Researcher: The target is a CopY family transcriptional regulator from Mycobacteriales, and the binder is a nanobody.

Target sequence: MRRASGQLEESILDLLGEHTELSVAQAREHLGSDLAHTTVMTALVRLHGKGLVDRERRGRSFVYTLNAPVDEIPALRAAMRMRTELGTRAERADVLASFVAALDPEDEATLRELLAKSDAAEHHR

Starting nanobody: EVQLVESGGGLVQPGGSLTLSCAASGFTISRYLNAWYRQAPGKKRELVAGIDSDGMTFYMDSVKGRFTISRDNAKNSVYLQMNSLRAEDTAVYYCATLMGWYDDYTGGYDDEELWGQGTLVTVSS

This is the structural model for those sequences.
């Protein structure tokens, strides 16, 4: 295993694309048990914080799933980077307006659907 | 009787600084993943920064270079130094300890989360 955190996160995303769901222990087994449980947990917590995976408690542990098919993860990561970029700008409404104005109608509709999915579900745990 | 208690929140001007503290009692904080989360009004709770048991730190992109997480093992405490504060940093900040431990009874790992009560940070001119 490469020890860079980005490489571990990518390996976990690949595993979640191959398996419907994984606990920390299951992900650890697939990655090689020389990784500490907390190391794998940290990577999954970071992916969850980035909005790339969901989790739910199942019995005494959490299981993690991808928020989207694995081949759509690069697009989801790009959207999350856009959110981060907007959070660092004073003129975020103007930036959004310019971005939306430049979109093809099909891309605009896709963005609207992604935003609607994010808002429509009452993500109350 | 384990608990986490946050302190250090308050009202601060943009560009200002605050240090948040999280004191743990009833367990050794350095054995686990420690993290700060925040929740702004009308938003989902989001990961801000974390420090693992090996002392490796990680941050959400929008706070990198401005926030520093640290741990003082002698005081059994975790800190979040927040510099160059912005209005969008306004939120309730929560300290969390994310644990996975082997349960001899079940033969597997249990995932537990401990959360503090939260401390309010308001960044306003």
């Amino acid at each position: 295993m490469r020890r860079a955190s980005g490489q571990l996160e990518e390996s976990i995303l690949d595993l979640l694309g191959e398996h419907t769901e994984l606990s920390v222990a299951q992900a650890r087994e697939h990655l090689g048990s020389d990784l500490a449980h907390t190391t794998v947990m940290t990577a999954l917590v970071r992916l969850h914080g980035k909005g790339l995976v969901d989790r739910e408690r199942r019995g005494r542990s959490f299981v993690y799933t991808l928020n989207a098919p694995v081949d759509e993860i690069p697009a989801l990561r790009a959207a999350m980077r856009m959110r981060t970029e907007l959070g660092t700008r004073a003129e975020r409404a103007d930036v959004l307006a310019s971005f939306v104005a430049a979109l093809d109608p099909e891309d605009e509709a896709t963005l609207r659907e992604l935003l609607a999915k994010s808002d429509a579900a009452e993500h109350h745990r | 009787e384990v608990q986490l208690v946050e302190s250090g929140g308050g009202l601060v001007q943009p560009g200002g600084s605050l240090t948040l503290s999280c004191a743990a009692s009833g367990f050794t904080i350095s054995r686990y993943l420690n993290a700060w989360y925040r929740q702004a009004p009308g938003k989902k709770r989001e990961l801000v920064a974390g420090i693992d048991s090996d002392g490796m730190t990680f941050y959400m992109d929008s706070v990198k270079g401005r926030f520093t997480i640290s741990r003082d093992n002698a005081k059994n405490s975790v800190y979040l130094q927040m510099n160059s504060l912005r209005a969008e940093d306004t939120a309730v900040y929560y300290c969390a300890t994310l644990m996975g431990w082997y349960d001899d009874y079940t033969g597997g790992y249990d995932d537990e989360e401990l959360w503090g009560q939260g401390t309010l940070v308001t960044v306003s001119s």

What does the site look like?

Modeller: It has a helical face, including target H37, M41, T42, V45 and R46, beside strands and a loop that carry R55, R57, R60, S61 and F62. Numbering is sequential along each chain and follows no antibody scheme. All structures and outcomes here are computed, and none has been confirmed by experiment.

Researcher: Where does the D110L variant land relative to the starting design?

Modeller: Above it in the predictions, so it becomes the current lead. In CDR3, D110 lies against target R60 and forms a salt bridge with it. Leucine gives up the bridge but keeps the packing. Perhaps a charge adds little in this already acidic loop, and an uncharged side chain sits more easily along the arginine's hydrocarbon stem.

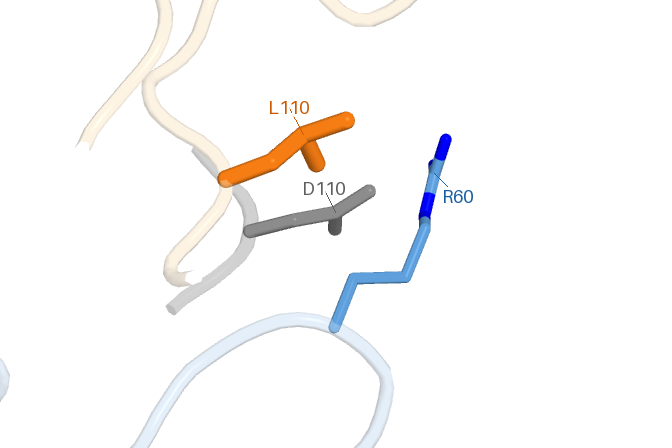
D110L beside target R60, with the old side chain gray, the new one orange and the target's residues blue. Each close-up shows one of several predicted models, with close polar atoms joined by dashes; only those that persist from model to model count as bonds in the text.

Researcher: Summarise the binding consequence of F58W/L98S.

Modeller: Greatly reduced predicted binding. In the current lead, F58 in CDR2 rests on target T42 and R46, and L98 in CDR3 touches target V45. The variant cannot be placed reliably. Tryptophan may crowd the helix and serine may leave a gap, but their effects cannot be separated.

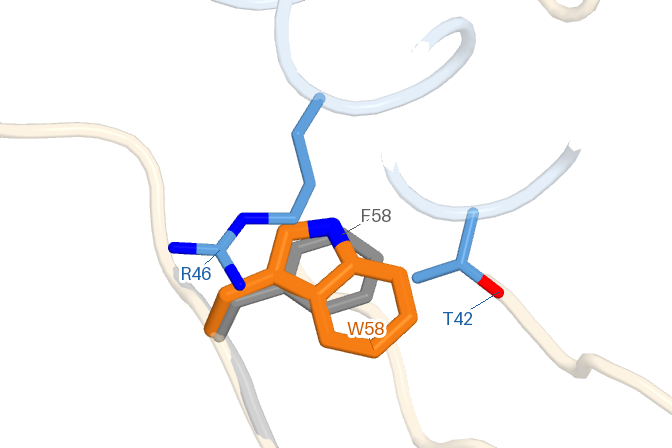
F58W near target T42 and R46, with the variant laid onto the earlier design's pose.

Researcher: Verdict on M56D?

Modeller: Predicted to be beneficial, and it joins the current lead. M56 in CDR2 has no consistent partner, whereas aspartate meets target R2 and forms a salt bridge. That new charge pair near the target's N-terminus plausibly explains the gain.

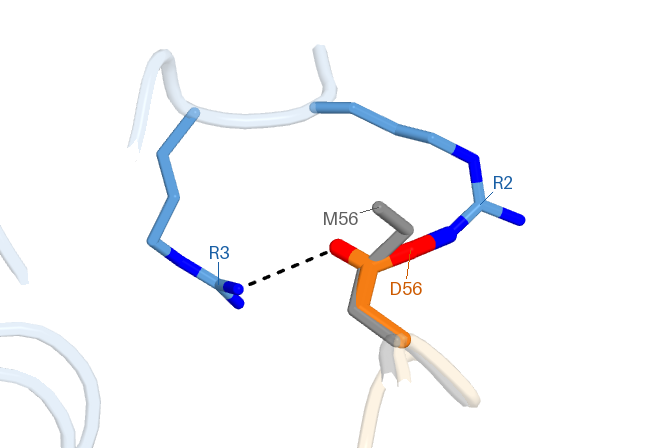
M56D near target R2 and R3, with the old binder laid onto the new pose.

Researcher: Characterise the effect of L110Q on binding.

Modeller: Neutral: modelled binding is about the same, and leucine stays. Glutamine also lies along target R60, while binder D111 picks up a contact with target M41. Position 110 apparently need not be strictly hydrophobic, since an uncharged polar side chain of this length serves as well.

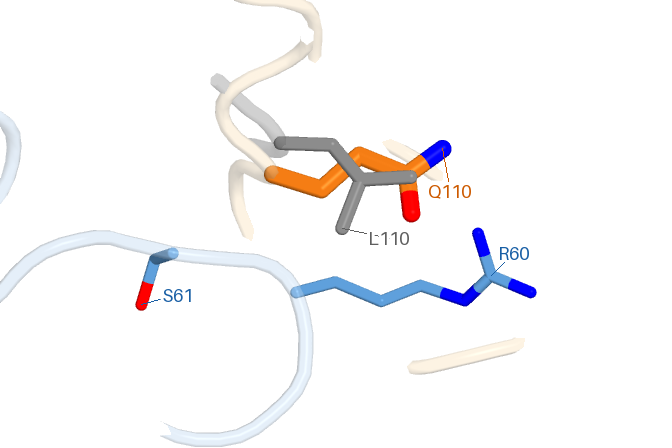
L110Q with target R60 and S61.

Researcher: Is complex formation favoured or disfavoured by Y109Q/L110I?

Modeller: Favoured, by prediction, and both mutations are carried forward. Y109 in CDR3 leans on target H37. Glutamine instead nestles among target S23, V24, A25 and S61, hydrogen bonding to H37 and the backbone of A25. Isoleucine keeps the contact with target R60. Elsewhere, binder L33 gains target M41 and binder Y102 gains target A25, though the salt bridge from D56 to target R2 disappears. The glutamine's network is an attractive explanation, but neither mutation is tested alone.

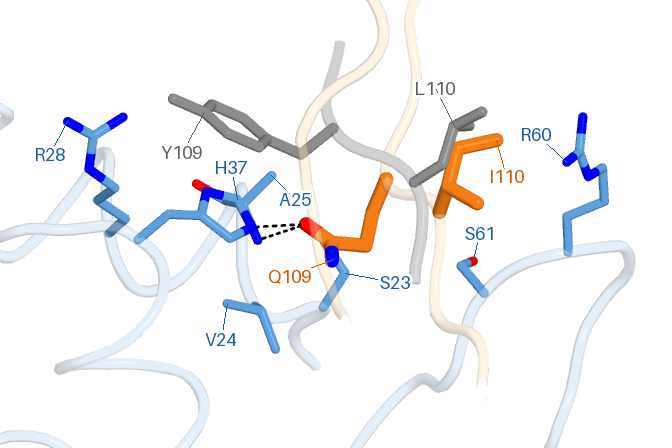
Y109Q/L110I among target S23, V24, A25, H37, R60 and S61.

Researcher: Where does D111W land relative to the current lead?

Modeller: Far below it in the predictions. D111 in CDR3 uses its backbone to hydrogen bond with target R57 and the backbone of R60. It also touches target S61 and F62 and hydrogen bonds to the backbone of F62. With tryptophan, no dependable complex emerges. The large ring probably cannot fit this close polar arrangement.

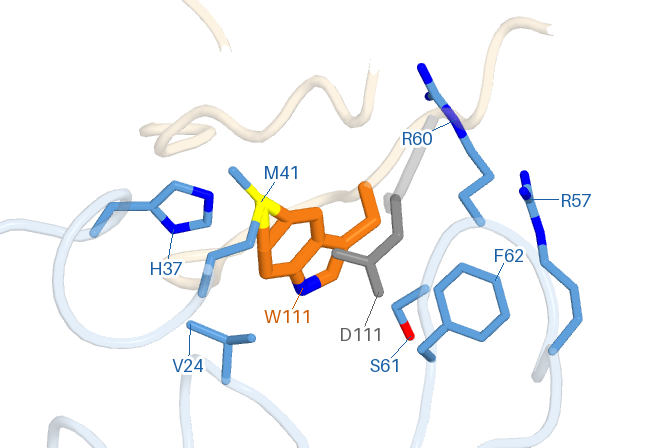
D111W with target residues including R57, R60, S61 and F62.

Researcher: What is the binding consequence of F58Q?

Modeller: Much weaker computed binding. Glutamine still reaches target R46 but loses T42. Binder Y59 gains a backbone hydrogen bond to target R46, yet framework residues L47 and M60 both part from target G49. This suggests the phenylalanine ring covers the helix and also helps seat the neighbouring framework.

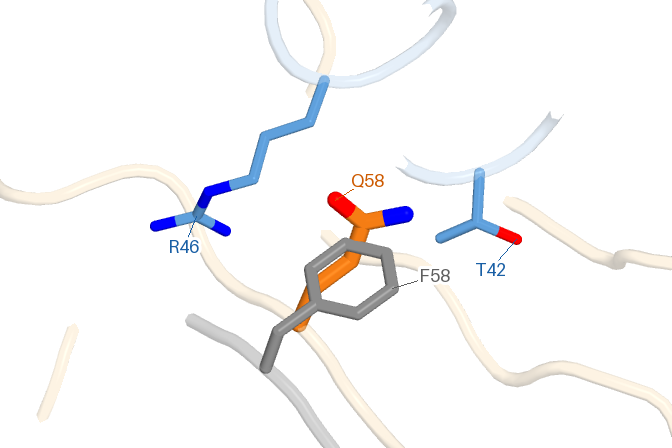
F58Q beside target T42 and R46.

Researcher: Verdict on I110T?

Modeller: Detrimental, according to the prediction. Threonine stays against target R60 and adds a hydrogen bond to it. Binder D54 gains a salt bridge with target R2, and binder Q109 moves a hydrogen bond from target H37 to S23. These contacts do not readily explain the loss, though the smaller side chain may cover the arginine less well.

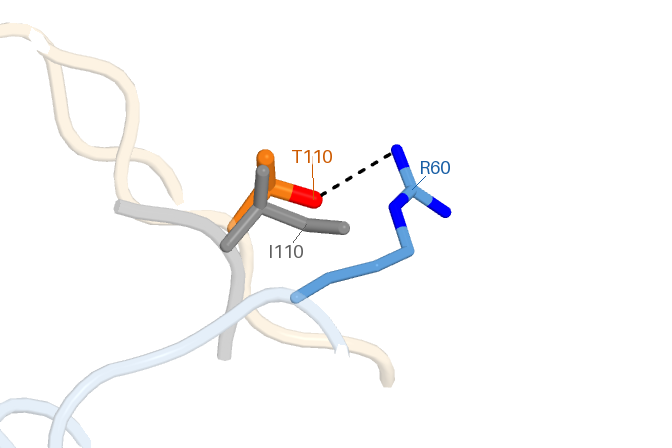
I110T beside target R60.

Researcher: Characterise the effect of D52E.

Modeller: Neutral: expected binding is essentially unaltered, so D52 stays. This CDR2 aspartate only grazes target T42. Glutamate, one carbon longer, makes fuller contact, but that brings no evident advantage.

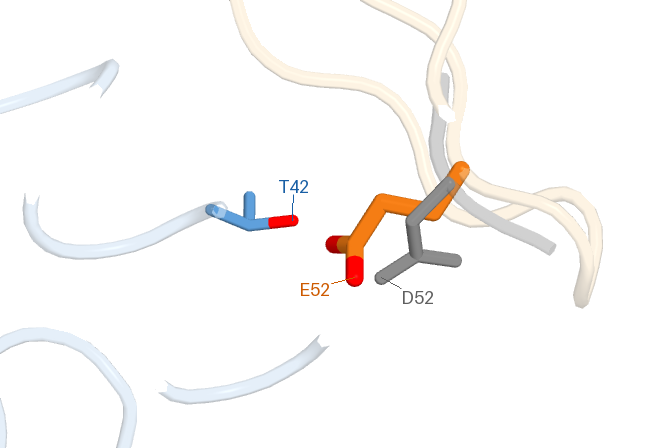
D52E beside target T42.

Researcher: Does L33V/I110W favour or disfavour the complex?

Modeller: It is predicted to disfavour it strongly. L33 in CDR1 spans target M41, T42 and V45, while the shorter valine reaches only T42. Tryptophan remains on target R60, but binder E112 loses its salt bridge to that arginine, and binder Q109 trades its hydrogen bond with target H37 for one with S23. Thinner helix packing, bulk near R60 or both could be responsible.

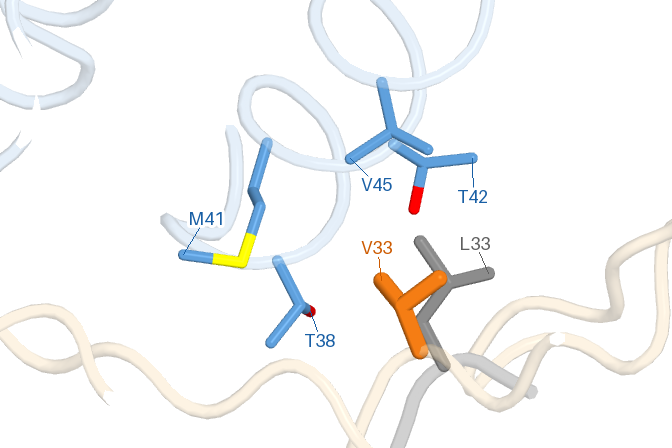
L33V with target T38, M41, T42 and V45.

Researcher: Where does F58S/E113W fall against the current lead?

Modeller: Far below it, as computed. Serine removes the ring that covers target T42 and R46. Tryptophan replaces a CDR3 glutamate that forms a salt bridge with target R55 and rests on F62. The variant's placement is too uncertain to read new contacts. The result agrees with F58Q, but does not show how much E113 matters alone.

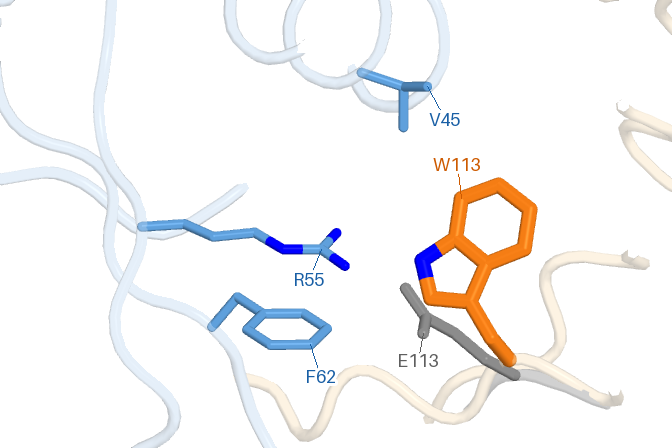
E113W near target V45, R55 and F62, with the variant laid onto the earlier design's pose.

Researcher: Summarise what F58Q/L98H does to binding.

Modeller: Predicted binding is sharply reduced. Q58 touches and hydrogen bonds to target R46 but lacks the contact with T42, while histidine stays on target V45 as leucine does. Binder L47 gains target R46, and binder M60 loses target G49. F58Q is already very costly alone, so this says little about histidine.

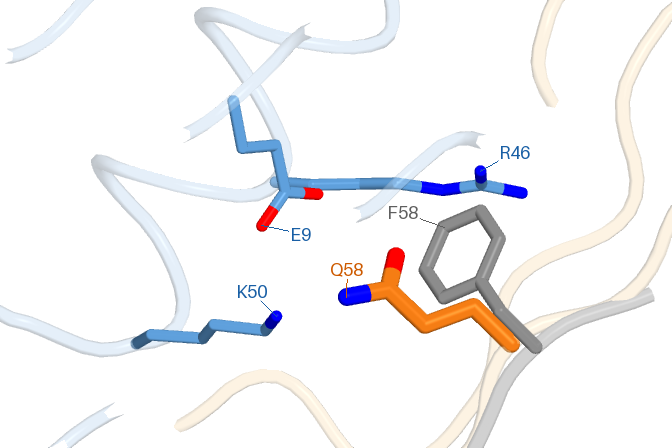
F58Q near target E9, R46 and K50, with the old binder laid onto the new pose.

Researcher: And the verdict on Q109M?

Modeller: Detrimental in the model. Methionine touches target A25 and H37, but loses both of glutamine's hydrogen bonds and its contacts with target S23, V24 and S61. Binder L33, Y102 and D111 also lose their packing against target M41, A25 and F62, respectively. The two side chains are similar in size, so the amide seems to be what settles the loop here.

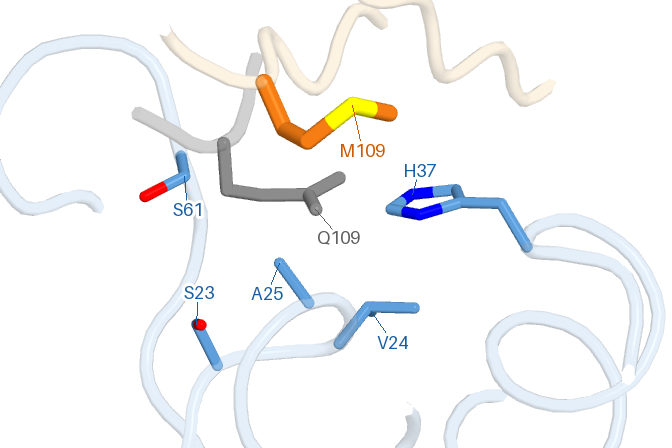
Q109M among target S23, V24, A25, H37 and S61.

Researcher: How would you characterise D111A?

Modeller: Very unfavourable: modelled binding suffers badly, and no trustworthy arrangement is found. Alanine could in principle keep the backbone hydrogen bonds to target R57 and R60, but it has no carboxylate to engage the backbone of F62. Since both a small and a large replacement fail, the aspartate side chain itself appears to matter.

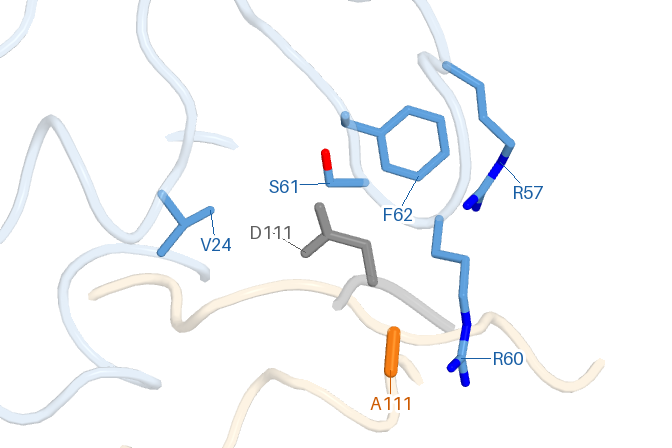
D111A near target V24, R57, R60, S61 and F62, with the variant laid onto the earlier design's pose.

Researcher: Is complex formation favoured or disfavoured by L98E?

Modeller: Heavily disfavoured in the prediction. Glutamate keeps leucine's contact with target V45, adds M41 and forms a salt bridge with R55, so the contacts alone would mislead. A likely reason is that stripping water from a carboxylate beside methionine and valine costs more than the bridge repays.

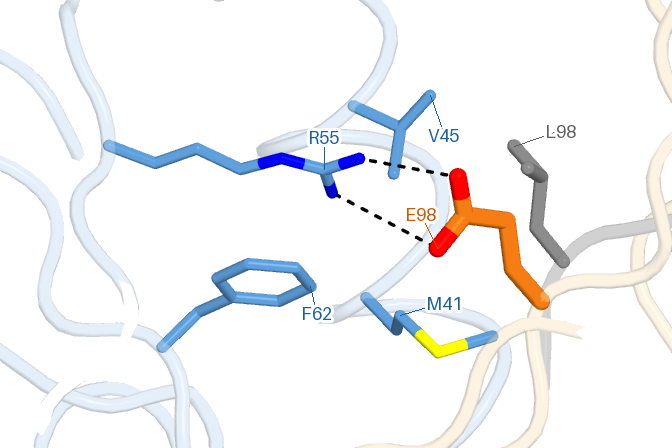
L98E with target M41, V45, R55 and F62.

Researcher: Where does I110Y/E113D land?

Modeller: Far below the current lead in predicted binding, and the nanobody docks differently. Position 110 leaves target R60, with tyrosine touching target E9 and R46 and hydrogen bonding to E9. Position 113 leaves target R55 and F62 for a salt bridge with R46. These contacts belong to another arrangement, and either mutation could have unsettled the original one.

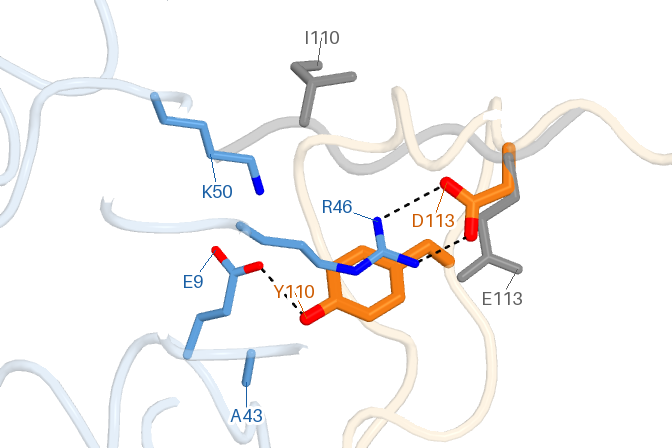
I110Y/E113D near target E9, A43, R46 and K50, with the old binder laid onto the new pose.

Researcher: Summarise the binding consequence of L33Y/E113I.

Modeller: A large drop in expected binding, with no credible docking to inspect. Tyrosine may be too big for leucine's place on target M41, T42 and V45, and isoleucine cannot reproduce glutamate's salt bridge with target R55. Each mutation's share is unknown.

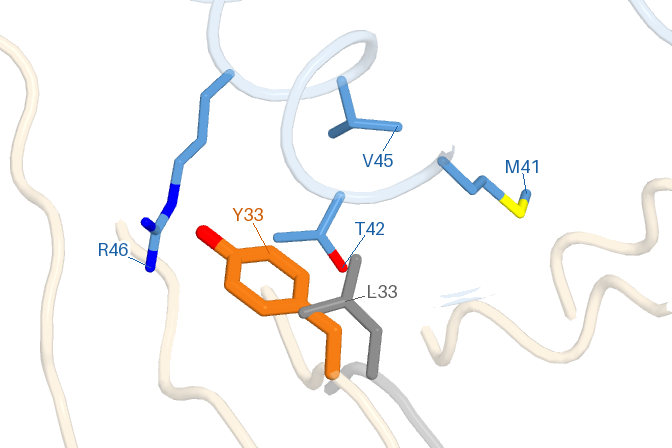
L33Y with target M41, T42, V45 and R46.

Researcher: Verdict on L98Y?

Modeller: Predicted to be detrimental. Tyrosine keeps target V45 and adds M41, and binder G100 gains a backbone hydrogen bond to target H37. However, binder Q109 loses target V24, and binder E112 loses its salt bridge with target R60. The ring may fit only by shifting the rest of CDR3, though it costs less than glutamate does.

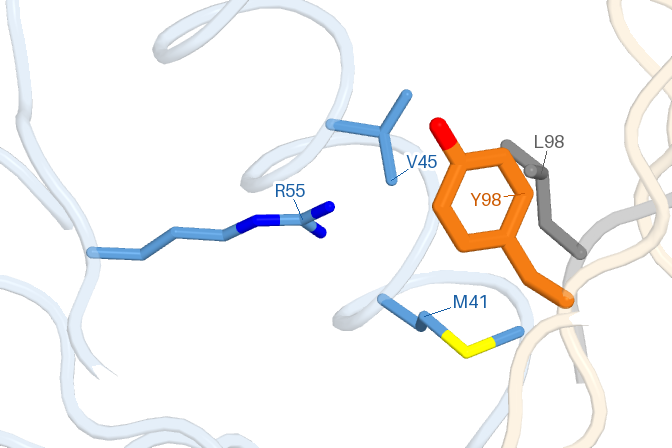
L98Y with target M41, V45 and R55.

Researcher: Which design comes out best overall?

Modeller: The one carrying M56D/Y109Q/D110I relative to the start, with position 110 reached by way of leucine. Its predicted binding is far better than the starting design's, and its interface is modelled with confidence.

Final nanobody: EVQLVESGGGLVQPGGSLTLSCAASGFTISRYLNAWYRQAPGKKRELVAGIDSDGDTFYMDSVKGRFTISRDNAKNSVYLQMNSLRAEDTAVYYCATLMGWYDDYTGGQIDEELWGQGTLVTVSS

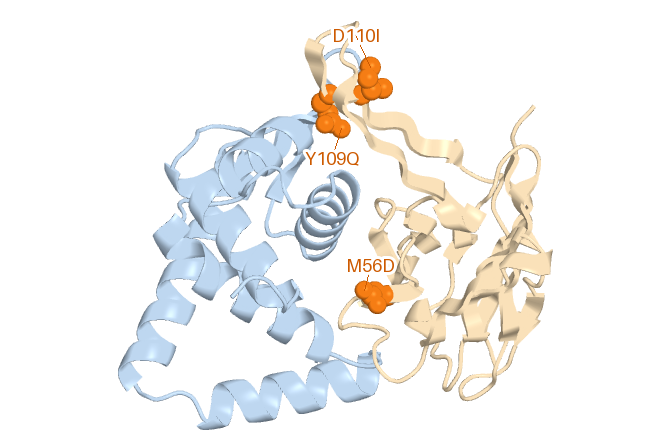
The whole final complex, with the target pale blue, the binder pale orange and the side chains that differ from the start as orange spheres.

Researcher: So what does this target want from a binder?

Modeller: On the helical face, the predictions favour nonpolar side chains of matching size: binder F58 over target T42 and R46, and binder L98 on target V45. Binder L33 also looks worth keeping, though it is only changed alongside other mutations.

Along CDR3, they favour precise polar contacts: aspartate at 111 for the backbone of target F62, and glutamine at 109 for target A25 and H37. At 110, a medium-sized uncharged residue suits target R60, with leucine and glutamine on par and isoleucine ahead of threonine. Binder E112 and E113 pair with target R60 and R55, though neither is tested alone. Aspartate at 56 helps when introduced, but its salt bridge is absent from the final model.

The predictions argue against replacing D111, losing the ring at 58 or the amide at 109, and putting glutamate or tyrosine at 98. Large aromatics at 110 are suspect, on paired evidence only. An added salt bridge or hydrogen bond does not by itself improve predicted binding, because the side chain must also suit its surroundings.